The starting design is a 120-residue nanobody (VHH) with no well-defined way of sitting on its target, the UPF0235 protein GX133_08670 from Syntrophomonadaceae. All structures and binding effects here are inferred by computation, not measured.

Target sequence: MLKLSKSAGGVRLEVKVQPRSSRNQIVGEQNGALKIRLTAPPVDGEANAALICFLPSRLRIPRQKIHLVKGDTSRQKIVEIDGLDPDQLLARLDLKPSL

Starting nanobody: QVQLVESGGGMVQPGGSLRLSCAASGFTFSEYPMSWVRRAPGKGPEWVSYIYSTGDKMIYADSVKGRFTISRDNAKNTLYLQMNSLKPEDTALYYCARQGYSDGKNFYYWGQGTQVTVSS

Predicted starting complex, target first:
């Protein structure tokens, strides 16, 4: 299941980015992390820029509510989302359940 | 406080149809994706179908594709499963399910289930 932790203002989660994909897409949960495909290449912060554009749009939140906490140069990143609790974040992701 | 109440199960012959309903209360239904899960006699739970909170995307297990249709009416806080071309292997207790998160744990809310029996 997706690992979420509560912060003072929001929720943190691990994101694993797969760049150079055919489209931007939330793939699902993998080993506690949210796996996201991005069309952007893995160079010069382009994947980071694509992530902070795509994920807030998908969650229907303002870009100002998402922050890249860790993993600026890594495919494994920690993201913080303000203004949502873990239950609300999980619901907005619309993830297929894993039994 | 989250409550899910399944209904519409029954006995039907192979090739028949049933429509299941799930009445939801205790949460803002329109903000949550929903699932149908079934448990056949002597077996573990099997995911059947999933629908986005908006109702605009639906995903099915291979075993039910083309036969089952999940839908929701967010104004009535109700989830549906239309089951057509029923087979004996569809015999199971069918549950409406919602994913949740509380106290650092992921879990599912389930209803009591509604029994579907397909036999000649």
């Amino acid at each position: 299941m997706l690992k979420l932790s509560k912060s003072a203002g929001g929720v943190r989660l691990e994101v694993k980015v797969q760049p150079r994909s055919s489209r931007n897409q939330i793939v699902g949960e993998q080993n506690g992390a949210l796996k996201i495909r991005l069309t952007a290449p893995p160079v010069d912060g382009e994947a980071n820029a694509a992530l902070i554009c795509f994920l807030p749009s998908r969650l229907r939140i303002p870009r100002q509510k998402i922050h890249l906490v860790k993993g600026d140069t890594s495919r494994q990143k920690i993201v913080e989302i303000d203004g949502l609790d873990p239950d609300q974040l999980l619901a907005r992701l619309d993830l297929k359940p894993s039994l | 406080q989250v409550q899910l109440v399944e209904s519409g199960g029954g006995m039907v012959q192979p090739g028949g149809s049933l429509r299941l309903s799930c009445a939801a209360s205790g949460f803002t239904f329109s903000e949550y994706p929903m699932s149908w899960v079934r448990r056949a006699p002597g077996k573990g739970p099997e995911w059947v179908s999933y629908i986005y909170s908006t109702g605009d995307k639906m995903i099915y297990a291979d075993s039910v594709k083309g036969r089952f249709t999940i839908s929701r009416d967010n104004a009535k806080n109700t989830l549906y499963l239309q089951m057509n071309s029923l087979k004996p292997e569809d015999t199971a207790l069918y549950y409406c399910a919602r994913q949740g998160y509380s106290d650092g744990k992921n879990f599912y809310y389930w209803g009591q289930g509604t029994q579907v029996t397909v036999s000649s």

Residues are numbered sequentially along each chain, not by an antibody scheme. Each design is built on and compared with the best so far, the incumbent.

## Design 1: position 50

With Tyr50→Arg in CDR2, predicted binding suffers. An aromatic ring gives way to a flexible, charged chain, but neither version docks reliably, so contacts cannot explain the loss. The start remains the incumbent.

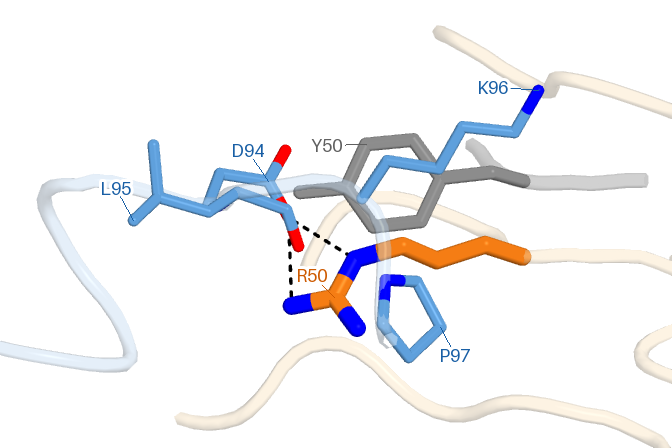
Tyr50→Arg near target Asp94, Leu95, Lys96 and Pro97, with the old side chain gray, the new one orange and target residues blue. Dashes in these pictures mark polar contacts in a single prediction; only those that persist from model to model count as bonds in the text.

## Design 2: position 107

Swapping Phe107→Arg in CDR3 is expected to make a stronger binder. The nanobody now has a defined placement, although Arg107 only grazes target Met1. So faint a contact hardly explains the gain; perhaps trading a greasy ring for a charge changes how the loop lies. This becomes the incumbent.

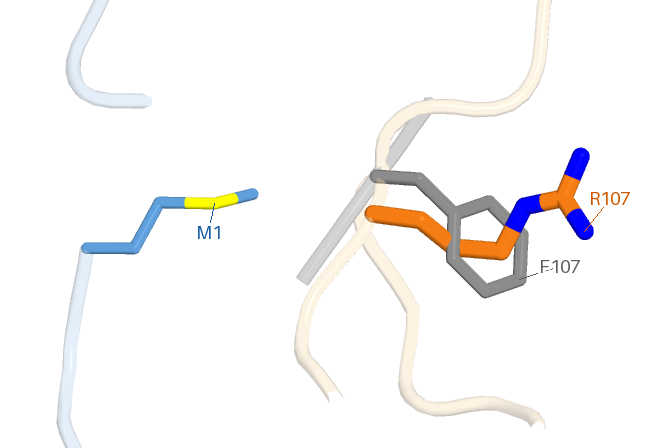
Phe107→Arg beside target Met1.

## Design 3: positions 54, 103 and 107

The binder takes Thr54→Ser in CDR2, plus Asp103→Ser and Arg107→Phe in CDR3, and its modelled grip loosens. Neither Thr54 nor Asp103 contacts the target consistently in the incumbent, yet the placement turns uncertain again. Given design 2, restoring phenylalanine is the natural suspect. Arg107 stays.

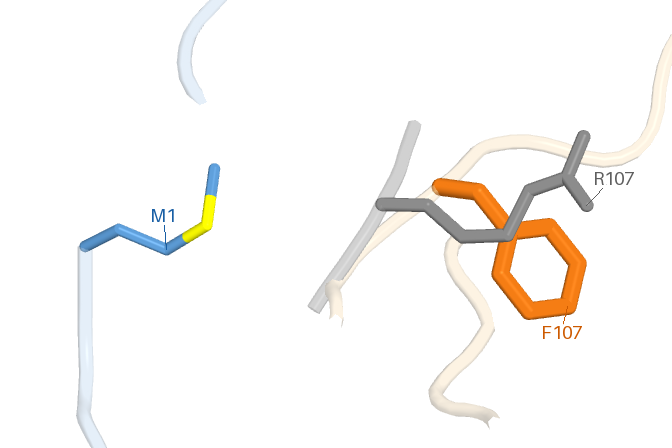
Arg107→Phe beside target Met1.

## Design 4: position 104

Gly104→Asn in CDR3 seems to leave predicted affinity about where it is. Glycine has no regular partner, and asparagine just brushes target Lys6. There is apparently room for a side chain but little to gain in this setting, and the swap is not kept.

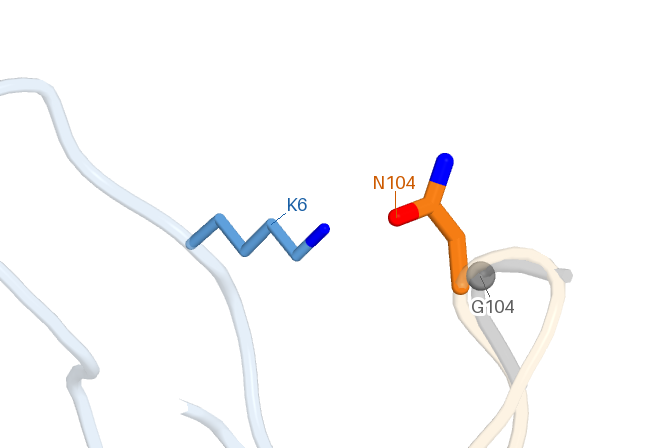
Gly104→Asn next to target Lys6.

## Design 5: positions 99, 104 and 106

Gln99→Glu, Gly104→Asn and Asn106→Ser, all in CDR3, leave the computed hold far looser. In the incumbent, binder Gln99 skims target Met1, Leu90 and Pro97, while binder Asn106 rests on Met1 and hydrogen-bonds to the target's Leu2 backbone. The variant has no dependable placement and is dropped. A glutamate charge among nonpolar neighbors could be costly, though that swap is not tested alone.

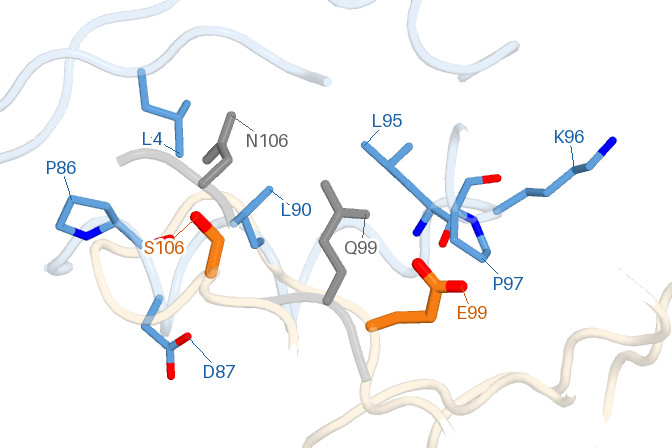
Asn106→Ser and Gln99→Glu overlaid on the incumbent's pose, with target residues including Leu4, Asp87, Leu90 and Pro97.

## Design 6: positions 54, 99 and 106

Following Thr54→Ser, Gln99→Tyr and Asn106→Lys, the nanobody is predicted to bind more weakly. Both CDR3 residues near target Met1 grow larger, and the docking becomes unclear. Tyrosine may crowd the space that glutamine occupies, but the three effects cannot be separated. The incumbent stands.

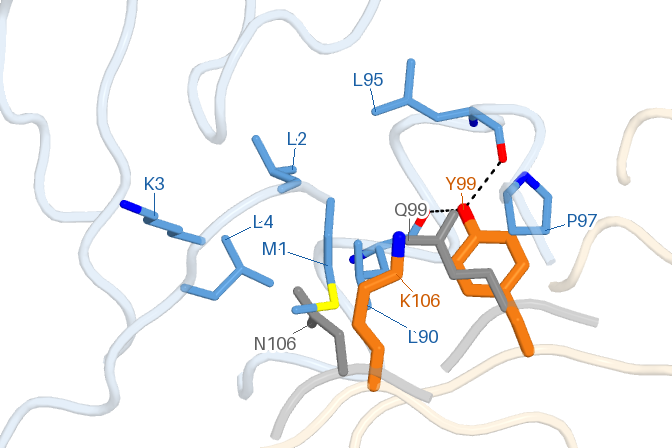
Asn106→Lys and Gln99→Tyr among target Met1 to Leu4, Leu90, Leu95 and Pro97.

## Design 7: positions 33, 52 and 108

With Pro33→Trp, Tyr52→Trp and Tyr108→Phe, one in each CDR, predicted binding suffers badly. The incumbent's Pro33 sits against target Ala91 and Asp94, and its Tyr52 also leans on Asp94. Its Tyr108 contacts target Met1, Pro97 and Leu99 and hydrogen-bonds to the Ser98 backbone. Two bulky indoles and a missing hydroxyl could each help explain why the variant fails to settle. None is kept.

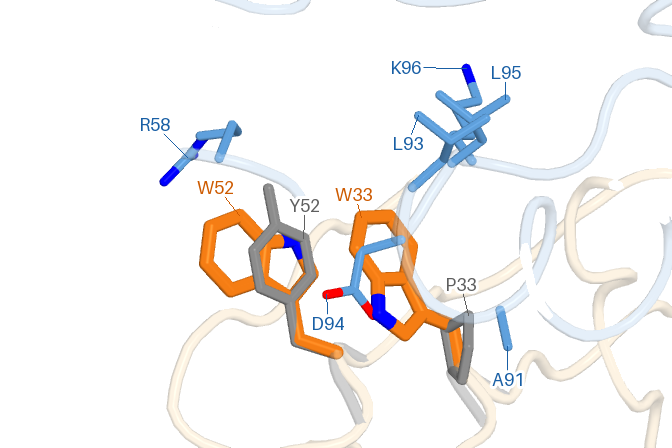
Pro33→Trp and Tyr52→Trp overlaid on the incumbent's pose, near target Arg58, Ala91 and Leu93 to Lys96.

## Design 8: position 106

Swapping Asn106→Ser alone is expected to give a roughly equal binder. Serine still lies against target Met1 but loses the hydrogen bond to Leu2, and binder Pro33 slips off target Asp94. That bond looks dispensable, which points suspicion in design 5 toward Glu99 or the combination. The incumbent is unchanged.

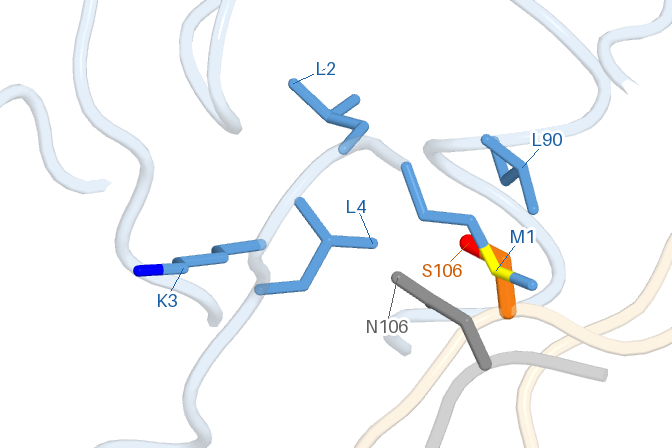
Asn106→Ser with target Met1 to Leu4 and Leu90.

## Design 9: position 33

The binder takes Pro33→His in CDR1, and its modelled grip loosens sharply. Proline's fit against target Ala91 and Asp94 gives way to no clear binding arrangement. As with tryptophan in design 7, a larger ring may not fit, or the loop may need proline's rigidity. Pro33 stays.

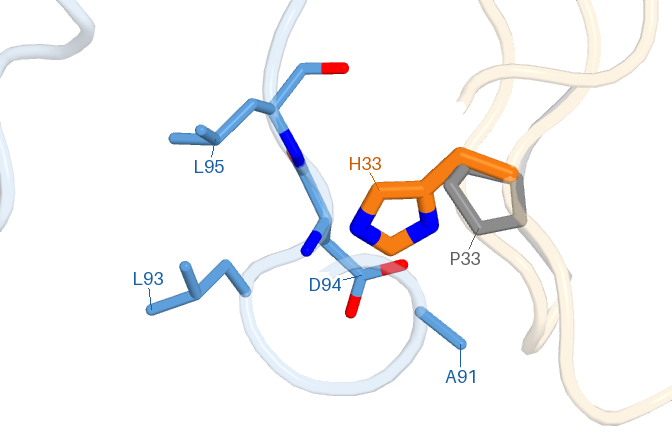
Pro33→His overlaid on the incumbent's pose, beside target Ala91, Leu93, Asp94 and Leu95.

## Design 10: positions 35, 53 and 107

Ser35→Arg in CDR1, Ser53→Arg in CDR2 and Arg107→Phe seem to diminish predicted affinity greatly. In the incumbent, Ser35 lightly meets target Pro97, and Ser53 hydrogen-bonds to target Asp94 through both backbone and side chain. Arginine may be too long for these spots, but the return of Phe107 confounds that reading. The variant docks ambiguously and is set aside.

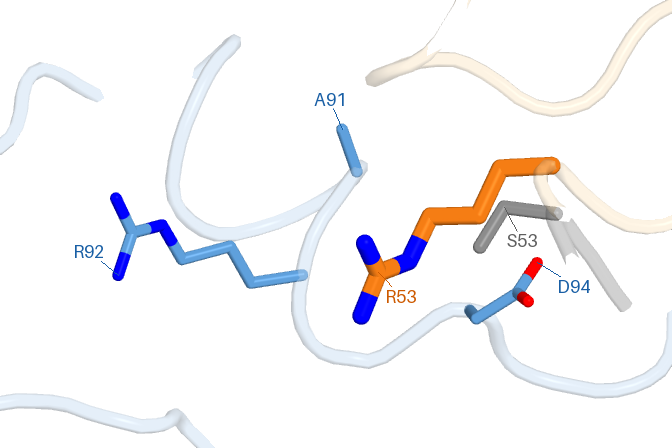
Ser53→Arg near target Ala91, Arg92 and Asp94.

## Design 11: position 52

Tyr52→Arg in CDR2 leaves the computed hold much as it was. Arginine keeps the packing against target Asp94 and adds a salt bridge to it. Meanwhile, binder Tyr32 loses its hydrogen bond to target Asp87, and binder Tyr50 and Asn106 lose theirs to the target backbone at Leu95 and Leu2. Gain and losses plausibly cancel, and Tyr52 stays.

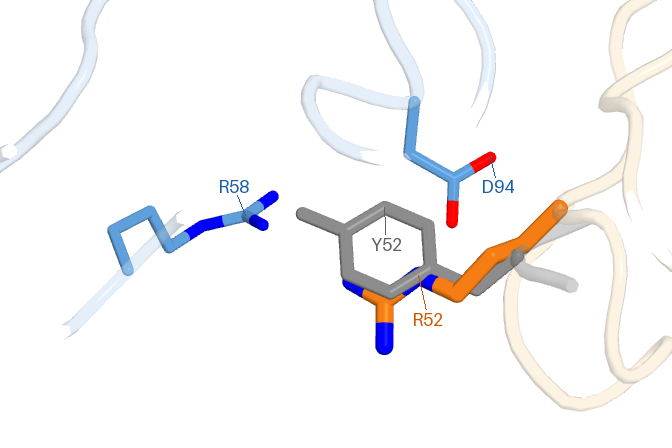
Tyr52→Arg with target Arg58 and Asp94.

## Design 12: positions 32, 50 and 53

Following Tyr32→Trp in CDR1, with Tyr50→Pro and Ser53→Ile in CDR2, the nanobody is predicted to bind far more weakly. The incumbent's Tyr32 lies against target Asp87 and Ala91, hydrogen-bonding to the former. Its Tyr50 runs along target Asp94 to Pro97, bonding to the backbone there. Each swap removes a hydrogen-bonding hydroxyl, and proline may also distort the binder's strand. No reliable placement remains, and the design is dropped.

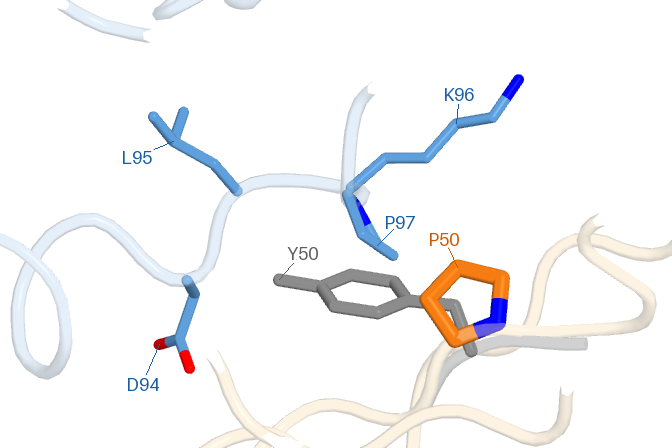
Tyr50→Pro overlaid on the incumbent's pose, along target Asp94 to Pro97.

## Design 13: positions 103, 104 and 106

With Asp103→Gly, Gly104→Asn and Asn106→Lys in CDR3, predicted binding improves greatly. Binder positions 103 and 104 previously lacked steady partners. Now Gly103 grazes target Pro86, while Asn104 nestles against the target strand at Ser5 and Lys6 and hydrogen-bonds to the Lys6 backbone. Binder position 106 still contacts target Met1, with its backbone partner shifting from Leu2 to Met1.

Elsewhere, binder Gln99 closes in on target Leu90 and Pro97, and binder Tyr101 on Met1. In exchange, binder Tyr50 loses its bond to target Leu95, and binder Tyr108 its packing against Pro97. Since Asn104 alone changes little, the gain probably needs one or both companions; relocating the glycine may let the loop bend toward the strand. All three swaps enter the incumbent.

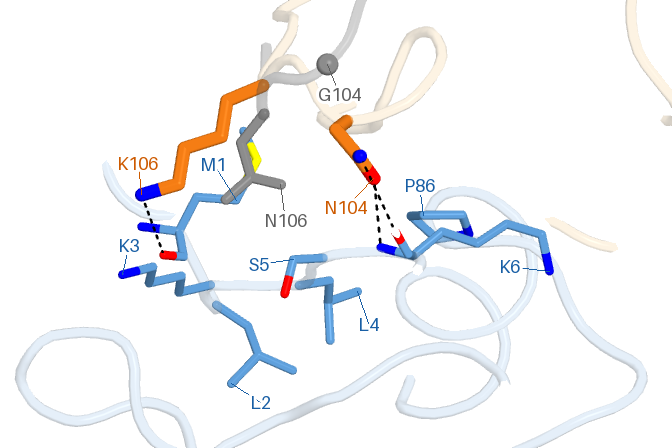
Asn106→Lys and Gly104→Asn with target Met1 to Lys6 and Pro86.

## Design 14: positions 33, 35 and 103

Swapping Pro33→Ile, Ser35→Thr and Gly103→Arg is expected to make a much weaker binder. The old, compact side chains sit by target Ala91 and Asp94, Pro97, and Pro86 respectively, whereas the variant cannot be placed with confidence. Losing Pro33 fits the earlier pattern, though added bulk at either other position could contribute. The incumbent holds.

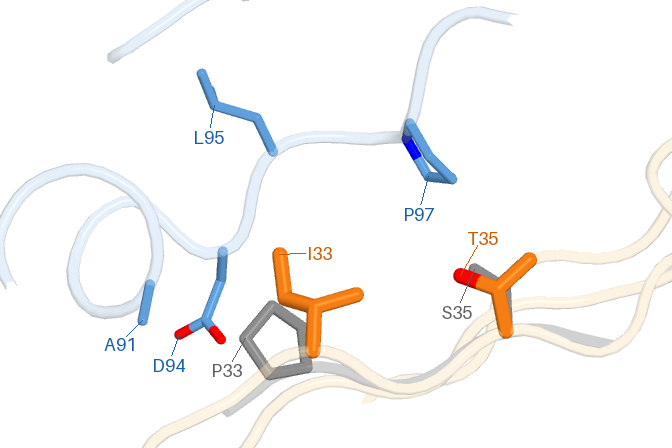
Pro33→Ile and Ser35→Thr overlaid on the incumbent's pose, near target Ala91, Asp94, Leu95 and Pro97.

## Design 15: position 99

The binder takes Gln99→Val in CDR3, and its modelled grip loosens drastically. Glutamine spans target Met1, Leu90 and Pro97; with valine, the docking is unresolved. Nonpolar neighbors might seem to suit valine, but it is short and branched. Together with the glutamate and tyrosine designs, this suggests a need for slim, uncharged reach. Gln99 stays.

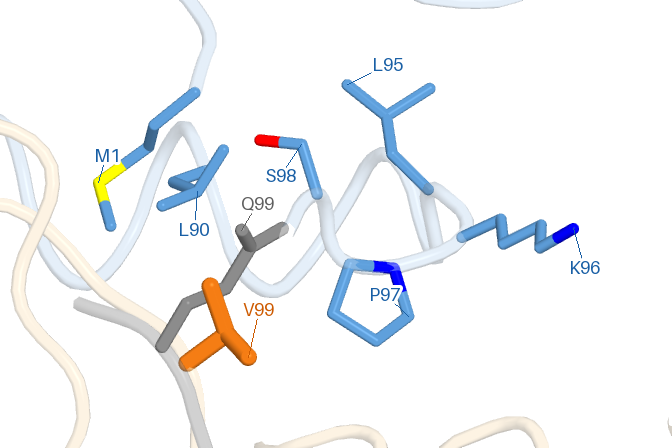
Gln99→Val overlaid on the incumbent's pose, among target Met1, Leu90 and Leu95 to Ser98.

## Design 16: positions 52, 98 and 106

Tyr52→Gln in CDR2, with Arg98→Phe and Lys106→Val in CDR3, leaves the computed hold far looser. Binder Gln52 keeps contact with target Asp94 and adds a hydrogen bond. Binder Val106 trades lysine's hydrogen bond for broader packing against target Met1, Leu2, Leu4 and Leu90. However, the salt bridge from Arg98 to target Asp87 disappears, and phenylalanine finds no lasting partner.

Binder Tyr108 regains target Pro97, but binder Tyr50 and Ser53 lose hydrogen bonds to target Lys96 and Asp94, and binder Gln99 leaves target Leu90. The missing salt bridge is a plausible cause, though not an isolated one. The design is not kept.

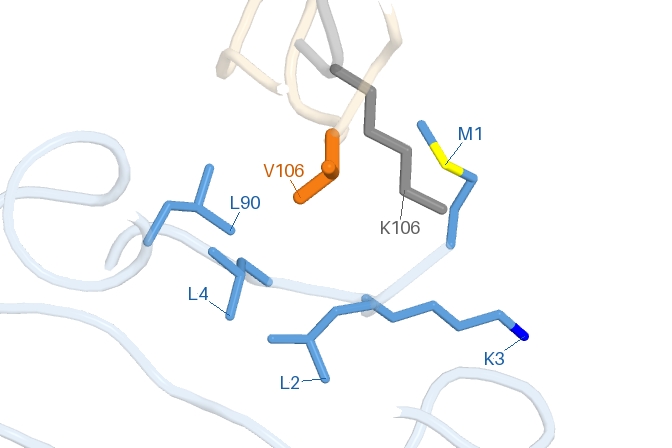
Lys106→Val with target Met1 to Leu4 and Leu90.

## The resulting nanobody

Design 13 is the overall best, with predicted binding far better than the start. It carries Asp103→Gly, Gly104→Asn, Asn106→Lys and Phe107→Arg, and its interface is confidently modelled.

Final sequence: QVQLVESGGGMVQPGGSLRLSCAASGFTFSEYPMSWVRRAPGKGPEWVSYIYSTGDKMIYADSVKGRFTISRDNAKNTLYLQMNSLKPEDTALYYCARQGYSGNKKRYYWGQGTQVTVSS

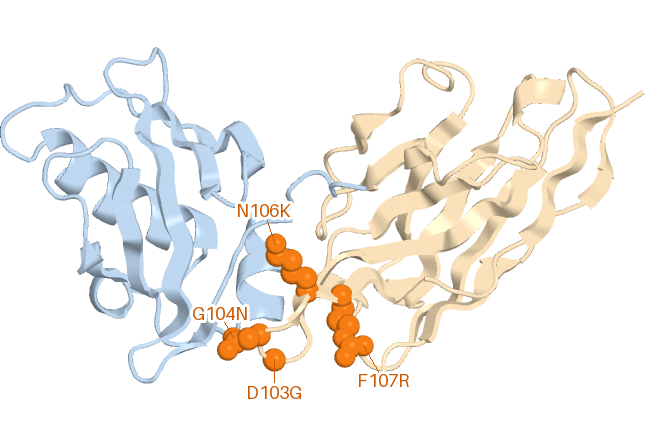
The whole final complex, with the target pale blue, the binder pale orange and side chains that differ from the start as orange spheres.

## What this target wants

The predictions favor a binder that engages both ends of the target chain. At the target helix around Asp87 and Ala91, that means a hydrogen-bonding aromatic at binder position 32, compact proline at 33 and a positive charge at 98. Along the target's tail, from Asp94 to Leu99, binder Tyr50, Ser53 and Tyr108 supply hydrogen bonds, while framework Val37 and Trp47 add nonpolar packing. Binder position 52 accepts tyrosine or arginine.

Binder Gln99 and Tyr101 bridge the two ends, although the latter is never varied. Toward the target's N-terminus, the predictions favor Gly103, Asn104 and Lys106 as a set, offering flexibility and polar groups that reach the target backbone, with arginine rather than phenylalanine at 107. They argue against replacing binder Pro33, Tyr50 or Gln99 and, more tentatively, against crowding the serines at 35 and 53 or giving up the salt bridge from Arg98.